Design review of a minibinder against Ixo r 2 from Hyalella azteca

The surface covered by the binder was a largely nonpolar patch on the mite group 2 allergen-like protein Ixo r 2 from Hyalella azteca. It comprised strands bearing isoleucine and valine, and neighboring proline-rich loops with a few charged residues. The 85-residue binder met it with its second and third helices and the loop between them.

Target sequence: MKSTLALLLVALAHAVLATEFQDCGSEALTVALEVESCDIPPCIVKRGDTLSATILFTADHDVETMTAAVTANIGGIEVPWPGFDDNACAYLLDGCPVAGGSLANWTYPVEVLPEYPPITTLATFRLLHDGDVHDEVCLQVPVTIV

Starting binder sequence: NNNNDDEAQEELMRQIREQKRMIRELLREEERRGRSREMREFIEEIYEILRDLEERGRGRMRHPDLFLEFLRELYERIMEKFRQQ

Backbone model:
Amino acid sequence: MKSTLALLLVALAHAVLATEFQDCGSEALTVALEVESCDIPPCIVKRGDTLSATILFTADHDVETMTAAVTANIGGIEVPWPGFDDNACAYLLDGCPVAGGSLANWTYPVEVLPEYPPITTLATFRLLHDGDVHDEVCLQVPVTIV
Amino acid sequence: NNNNDDEAQEELMRQIREQKRMIRELLREEERRGRSREMREFIEEIYEILRDLEERGRGRMRHPDLFLEFLRELYERIMEKFRQQ
């Protein structure tokens, strides 16, 4: 009975996060994404705005520290995108370390800088650990900057 | 710390202009050699990003160091793509 209720609560949480994405090799047991005001990509983001991005994931093992990395695909090449804080622990609801098997919440206030070029690109979001060798989370989302 | 920001802004504008010059030379070479349409489109996309960044940089940018890092990363990836050609 307790296990059934816990499974239902996890399923309901995943159903609420509704931004579509392509998984690019996440090691996490489950991954879900919500980008503010975006259900079906391309996510349209306006320069000068700040929008919330949430990644909910079930860690596959104990993680002591975590790094965030964001790249954009420009003409078929991945280029590190400027303006993101790489300290993922600071944006985890319960911080680091993350216990294996636990459900973690990474919520980040994405500032769409006025200096960003107005492009359409495939953005890749990674949450990395163990010397950046392990992609605990790897998500790809088409984004259009206006 | 206005001197540091001014130096970063000036370096940013210098790097944008240098990279635009390099990209124009690469585009000219691609036109002469008649290489793939995909490579020309890639070069043109990079040029447009640099031109747009130059337009915004004519005023004082809030984060010139971040965009210097972006330009450095972009340059490395461009050179890697051309080396694989």
């Amino acid at each position: 009975m307790k296990s059934t209720l816990a499974l239902l609560l996890v399923a309901l949480a995943h159903a609420v996060l509704a931004t579509e994405f392509q998984d690019c090799g996440s090691e996490a047991l489950t991954v879900a994404l919500e980008v503010e005001s975006c259900d079906i990509p391309p996510c349209i983001v306006k320069r000068g705005d700040t929008l919330s991005a949430t990644i909910l994931f079930t860690a596959d093992h104990d993680v002591e520290t975590m790094t965030a990395a964001v790249t954009a695909n420009i003409g078929g090449i991945e280029v590190p995108w400027p303006g993101f804080d790489d300290n993922a622990c600071a944006y985890l609801l319960d911080g680091c370390p993350v216990a294996g098997g636990s459900l973690a919440n990474w919520t980040y206030p994405v500032e769409v800088l006025p200096e960003y070029p107005p492009i359409t690109t495939l953005a890749t979001f990674r949450l990395l650990h163990d010397g950046d060798v392990h992609d605990e989370v790897c998500l790809q989302v088409p984004v259009t900057i206006v | 710390n206005n001197n540091n920001d001014d130096e970063a802004q000036e370096e940013l504008m210098r790097q944008i202009r240098e990279q635009k010059r390099m990209i124009r030379e690469l585009l000219r070479e691609e036109e002469r050699r008649g290489r793939s349409r995909e490579m020309r489109e890639f070069i043109e996309e990079i040029y447009e990003i640099l031109r747009d960044l130059e337009e915004r940089g004519r005023g004082r940018m809030r984060h010139p160091d971040l965009f210097l890092e972006f330009l450095r990363e972009l340059y490395e990836r461009i050179m890697e793509k051309f080396r694989q050609q």

All structures, and all gains, losses and ties described here, were computed rather than measured. Each trial mutated the baseline, the best design up to that point.

Trial 1 combined G34D, at a loop position with no persistent target contact, and M61L, where the binder's methionine rested on target Glu115. Against the baseline, the pair was predicted to be worse. Asp34 remained free of the target and Leu61 still met Glu115, so the contacts did not explain the loss.

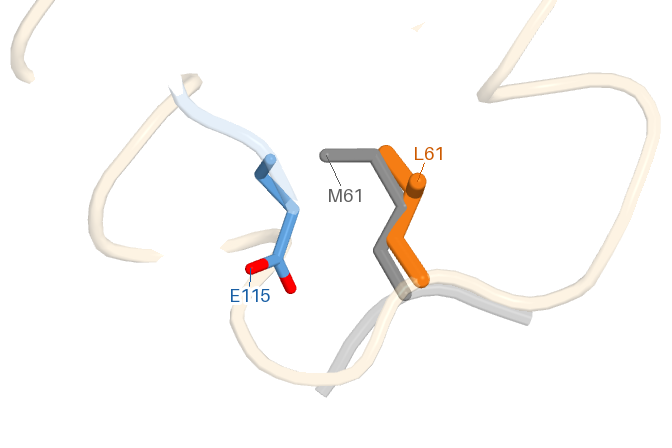
M61L beside target Glu115, with the old side chain in gray, the new one in orange and target residues in blue. The close-ups each come from a single predicted structure, whose polar contacts are dashed; only those that persist from model to model count as bonds in the text.

Trial 2 made D52V and M61F. The binder's Asp52, in the second helix, had lain against target Pro118, and its Met61 against Glu115. Under these mutations, predicted binding improved, and both were carried forward. Val52 packed on target Pro117, while Phe61 kept the Glu115 contact. A nonpolar side chain probably suited the proline rings better than a carboxylate, which is costly to shield from water.

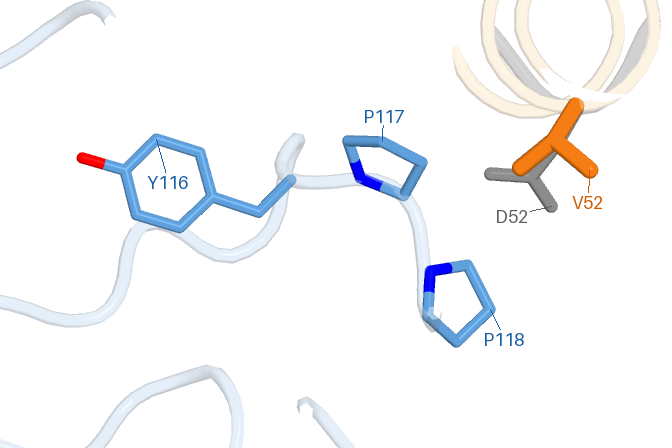
D52V with target Tyr116, Pro117 and Pro118.

Trial 3 paired E45I with F70Y. The binder's Glu45 had packed on target Ile74 and hydrogen-bonded to the Gly75 backbone; its Phe70, in the third helix, had covered Ile74, Val79, Trp81 and Pro82. Modeling suggested a large loss of affinity. The binder adopted a different pose, with Ile45 on target Ile74 and Ile119 and Tyr70 on Pro80. Losing the hydrogen bond or adding a hydroxyl to a nonpolar site could have been responsible.

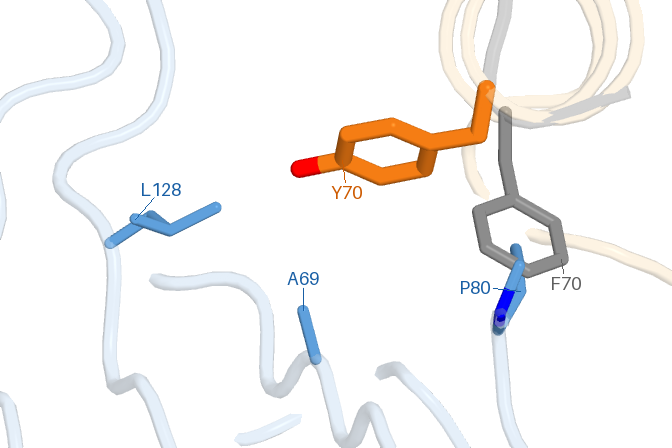
F70Y with target Ala69, Pro80 and Leu128, the old binder superimposed on the new pose.

Trial 4 made F61M, at the contact with target Glu115, and I78V, at a binder residue that grazed target Ile77. In sum, this was a neutral change in the predictions, and the baseline stayed. Both new residues kept those contacts. Since methionine seemed to serve as well as phenylalanine, the earlier gain more likely came from D52V.

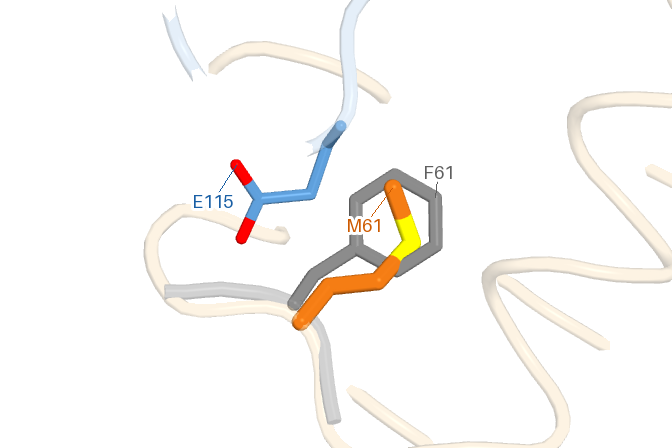
F61M beside target Glu115.

Trial 5 joined N4D, at a first-helix position without lasting target contact, to L66K, where the binder's leucine brushed target Pro82, Gly83 and Leu113. Given these mutations, the variant was expected to fall far short of the baseline. Lys66 lightly touched target Pro82, Gly83 and Phe84, and its charge may have been unwelcome at this nonpolar edge.

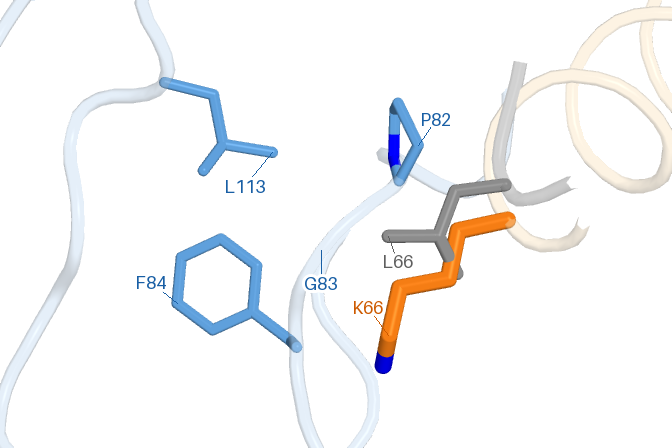
L66K with target Pro82, Gly83, Phe84 and Leu113.

Trial 6 introduced F67K and F70H. The binder's Phe67 had packed on target Pro82, Leu113, Glu115 and Tyr116, and its Phe70 on the adjoining patch around Val79. The computed result was far worse than the baseline. No reliable binding arrangement emerged, plausibly because polar side chains had replaced two rings central to the interface.

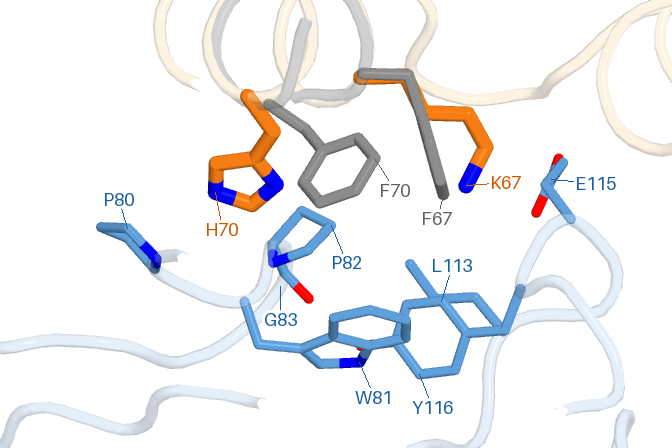
F70H and F67K superimposed on the earlier pose, with target Pro80, Trp81, Pro82, Leu113, Glu115 and Tyr116.

Trial 7 made E45P and L66A, replacing the binder's glutamate at target Ile74 and Gly75 and its leucine near Pro82. With these mutations, predicted binding was much weaker. Pro45 held no steady contact, and Ala66 only skimmed target Pro82 and Gly83. Proline may have distorted the helix besides removing the hydrogen bond, and alanine may have been too small.

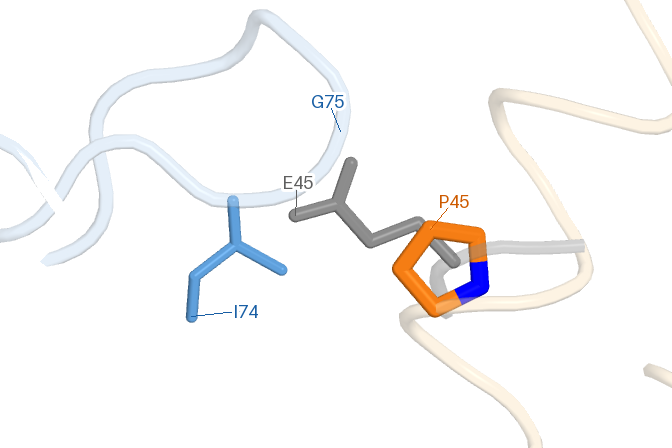
E45P beside target Ile74 and Gly75.

Trial 8 tested E73Q and L74V in the binder's third helix, where the original residues lay on target Pro80 and Val79, respectively. Modeling suggested that the binder lost much of its affinity. Gln73 still met Pro80, but Val74 scarcely reached Val79. Valine's shorter reach and lower helix propensity offered a possible reason, although the lost charge could also have mattered.

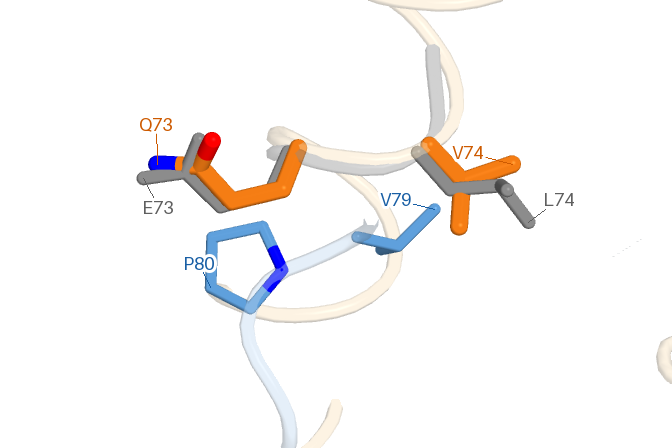
E73Q and L74V with target Val79 and Pro80.

Trial 9 combined V52Y and R77I. The binder's Val52 had touched target Pro117; its Arg77 had packed on target Ile77 and Pro80 and hydrogen-bonded to the Glu78 backbone. The pair amounted to a predicted improvement, and both mutations entered the baseline. Tyr52 covered target Pro117 and Pro118 and hydrogen-bonded to Arg47, while the binder's new Ile77 settled on target Val79. Aromatic rings stack well on proline and isoleucine suits a nonpolar strand, so either mutation could have helped.

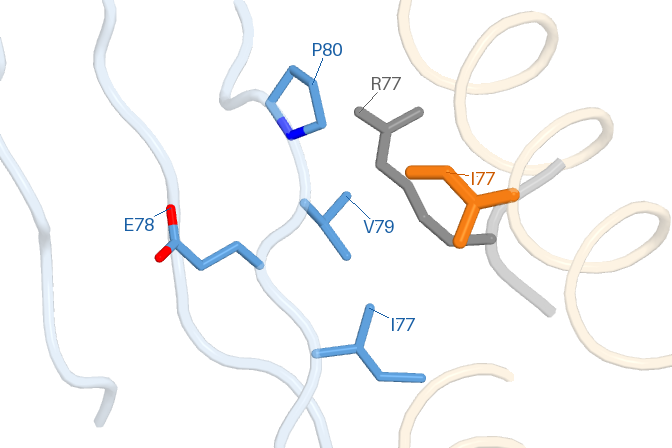
R77I with target Ile77, Glu78, Val79 and Pro80.

Trial 10 made F67R, at the ring between target Pro82, Leu113, Glu115 and Tyr116, and I77L, at the contact with target Val79. This variant was expected to bind far less well than the baseline. The modeling could not place it with confidence. As with lysine, a charge at binder position 67 seemed the likelier cause, despite the nearby target glutamate.

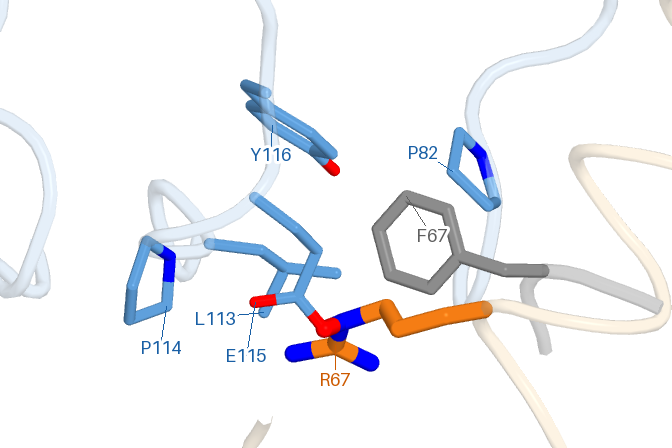
F67R with target Pro82, Leu113, Pro114, Glu115 and Tyr116.

Trial 11 paired F42M with L66V. The binder's Phe42 had rested on target Ile74 and Ile77, and its Leu66 had skirted Pro82. The variant was computed to be about equivalent to the baseline, which was retained. Met42 packed on target Gly75 and Ile77, and Val66 on Pro82. Both positions apparently tolerated another nonpolar side chain of moderate size.

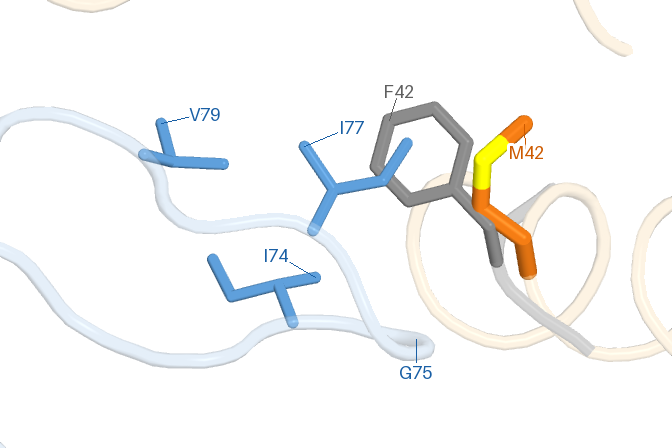
F42M with target Ile74, Gly75, Ile77 and Val79.

Trial 12 made E41Q and L53Y at second-helix residues that only grazed target Gly75 and Glu115, respectively. Under this pair, predicted binding was worse. Gln41 packed on Gly75, and Tyr53 reached target Pro117 and hydrogen-bonded to the Glu115 backbone, while binder Glu73 left target Pro80. The added contacts did not account for the decline.

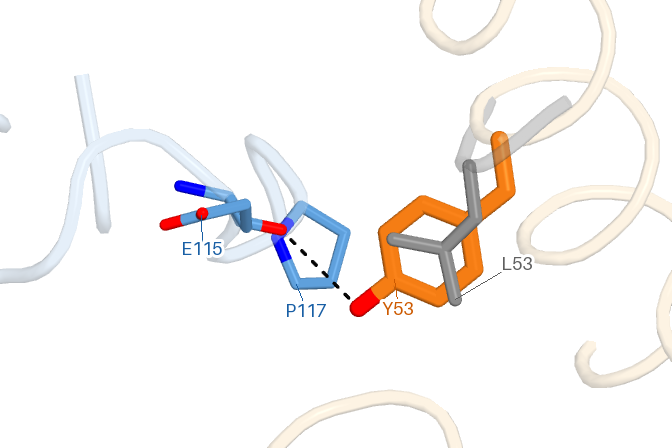
L53Y with target Glu115 and Pro117.

Trial 13 introduced I46V and I49T. Both binder isoleucines had packed on target Ile74, and Ile49 also on Pro117. Modeling suggested that affinity fell. Val46 barely reached Ile74, Thr49 had no persistent contact, and binder Phe42 also lost Ile74. The smaller side chains probably left this hydrophobic residue poorly covered.

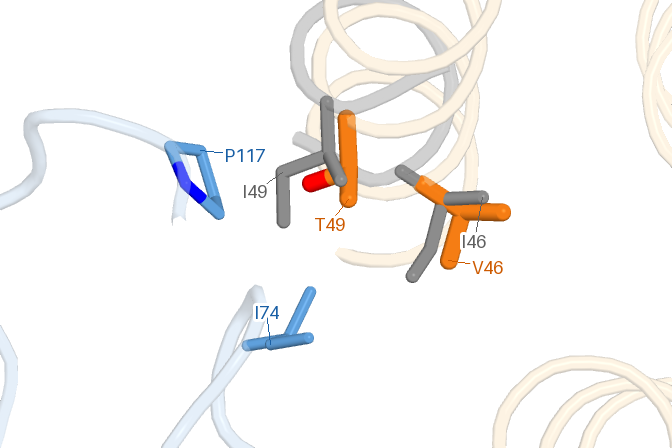
I49T and I46V with target Ile74 and Pro117.

Trial 14 made F42R and F61H, replacing the binder's rings on target Ile74 and Ile77 and on Glu115, respectively. Overall, this was a large predicted setback. Arg42 touched only target Gly75, while His61 stayed on Glu115. Loss of nonpolar cover over the target's isoleucines was a plausible cause, though histidine may have contributed.

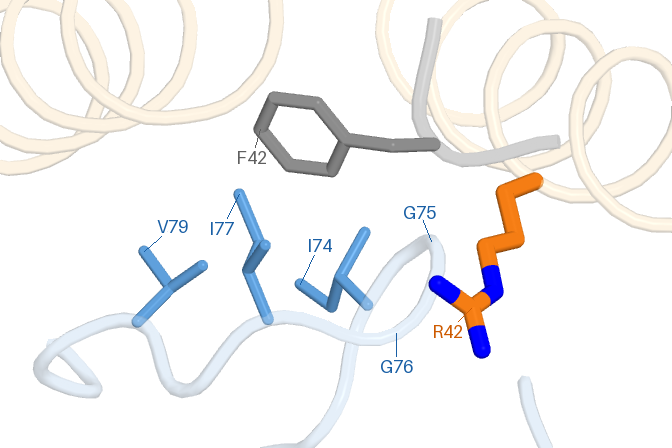
F42R with target Ile74, Gly75, Gly76, Ile77 and Val79.

Trial 15 combined F61L, at target Glu115, with F67I, at the ring spanning target Pro82, Leu113, Glu115 and Tyr116. The variant was expected to fall short of the baseline. Both new residues packed only on Glu115. Isoleucine apparently could not fill the space of the broad ring at binder position 67.

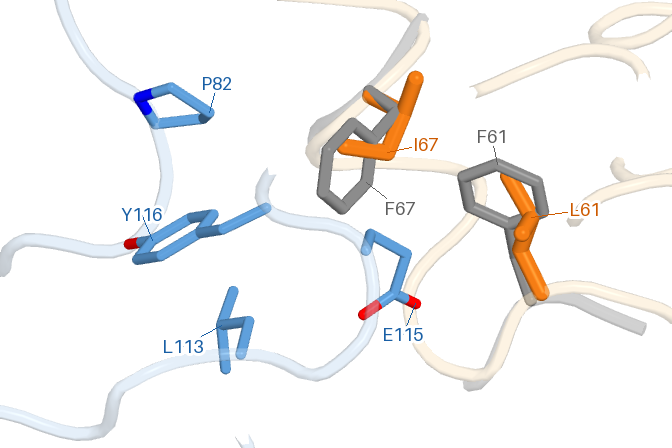
F67I and F61L with target Pro82, Leu113, Glu115 and Tyr116.

Trial 16 made Y52F and F61L. The binder's Tyr52 had linked target Arg47 with Pro117 and Pro118, and its Phe61 had lain on Glu115. Relative to the baseline, the prediction was far worse. Phe52 packed on target Tyr116 and both prolines but could not hydrogen-bond to Arg47, and Leu61 kept Glu115. The missing hydroxyl may have mattered, but every variant carrying Leu61 had fared worse, so the cause remained uncertain.

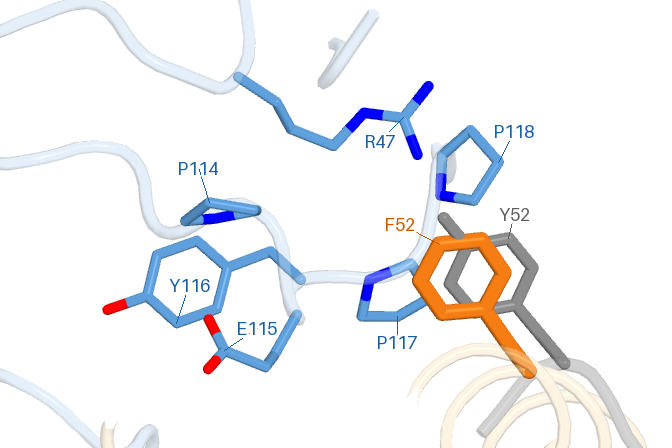
Y52F with target Arg47, Tyr116, Pro117 and Pro118.

Trial 17 paired R62E with F67M. The binder's Arg62 had packed on target Pro114 and used its backbone to hydrogen-bond to Glu115, while its Phe67 had occupied the site between Pro82 and Tyr116. With these mutations, predicted binding was much poorer. Glu62 preserved the arginine's contacts, but Met67 kept only Glu115. Losing the ring probably hurt again, and a new negative charge near Glu115 may have added to the cost.

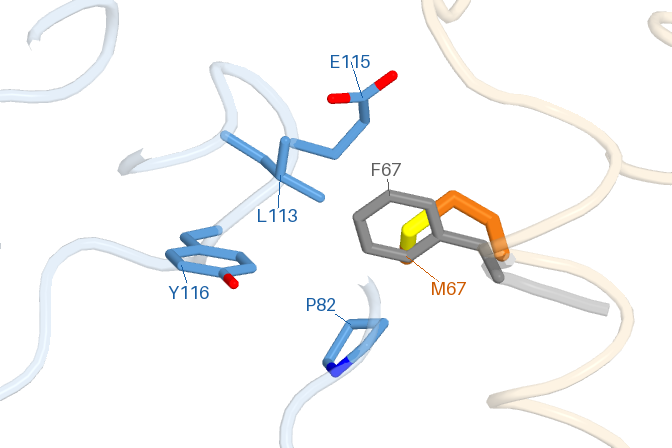
F67M with target Pro82, Leu113, Glu115 and Tyr116.

The best design overall came from trial 9 and carried D52Y, M61F and R77I relative to the start. It was predicted to be far better than the starting binder, with a confidently modeled interface.

Final binder sequence: NNNNDDEAQEELMRQIREQKRMIRELLREEERRGRSREMREFIEEIYEILRYLEERGRGRFRHPDLFLEFLRELYEIIMEKFRQQ

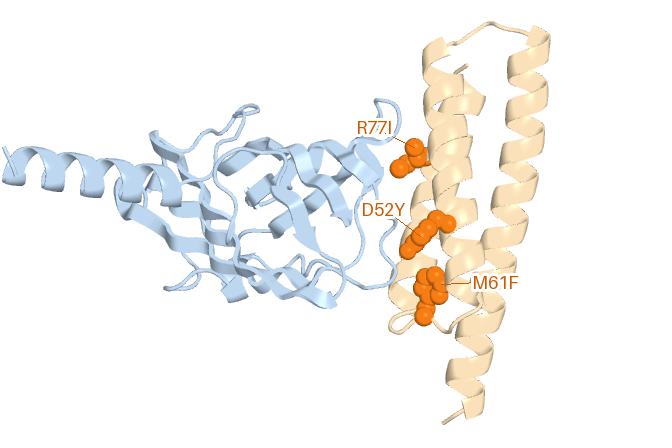
The final complex, with the target in pale blue, the binder in pale orange and side chains that differ from the start as orange spheres.

Although all mutations were tested in pairs, the predictions favored a consistent pattern. In the binder's third helix, they favored phenylalanine at 67, against target Pro82, Leu113, Glu115 and Tyr116, and at 70, against Val79 and Pro82. Isoleucine at 77 on target Val79, leucine at 74, glutamate at 73, and leucine or valine at 66 completed that face. In the second helix, they favored phenylalanine or methionine at 42 and isoleucines at 46 and 49 over the target's nonpolar strands. Binder Glu45 supplied a hydrogen bond to the target Gly75 backbone, and binder Tyr52 combined packing on Pro117 and Pro118 with a bond to Arg47. In the binder's loop, phenylalanine or methionine at 61 and arginine at 62 suited target Glu115. The predictions argued against positive charges at binder positions 42, 66 and 67, any tested replacement for either third-helix ring at 67 or 70, proline at 45, leucine at 61, and smaller side chains over target Ile74 and Val79.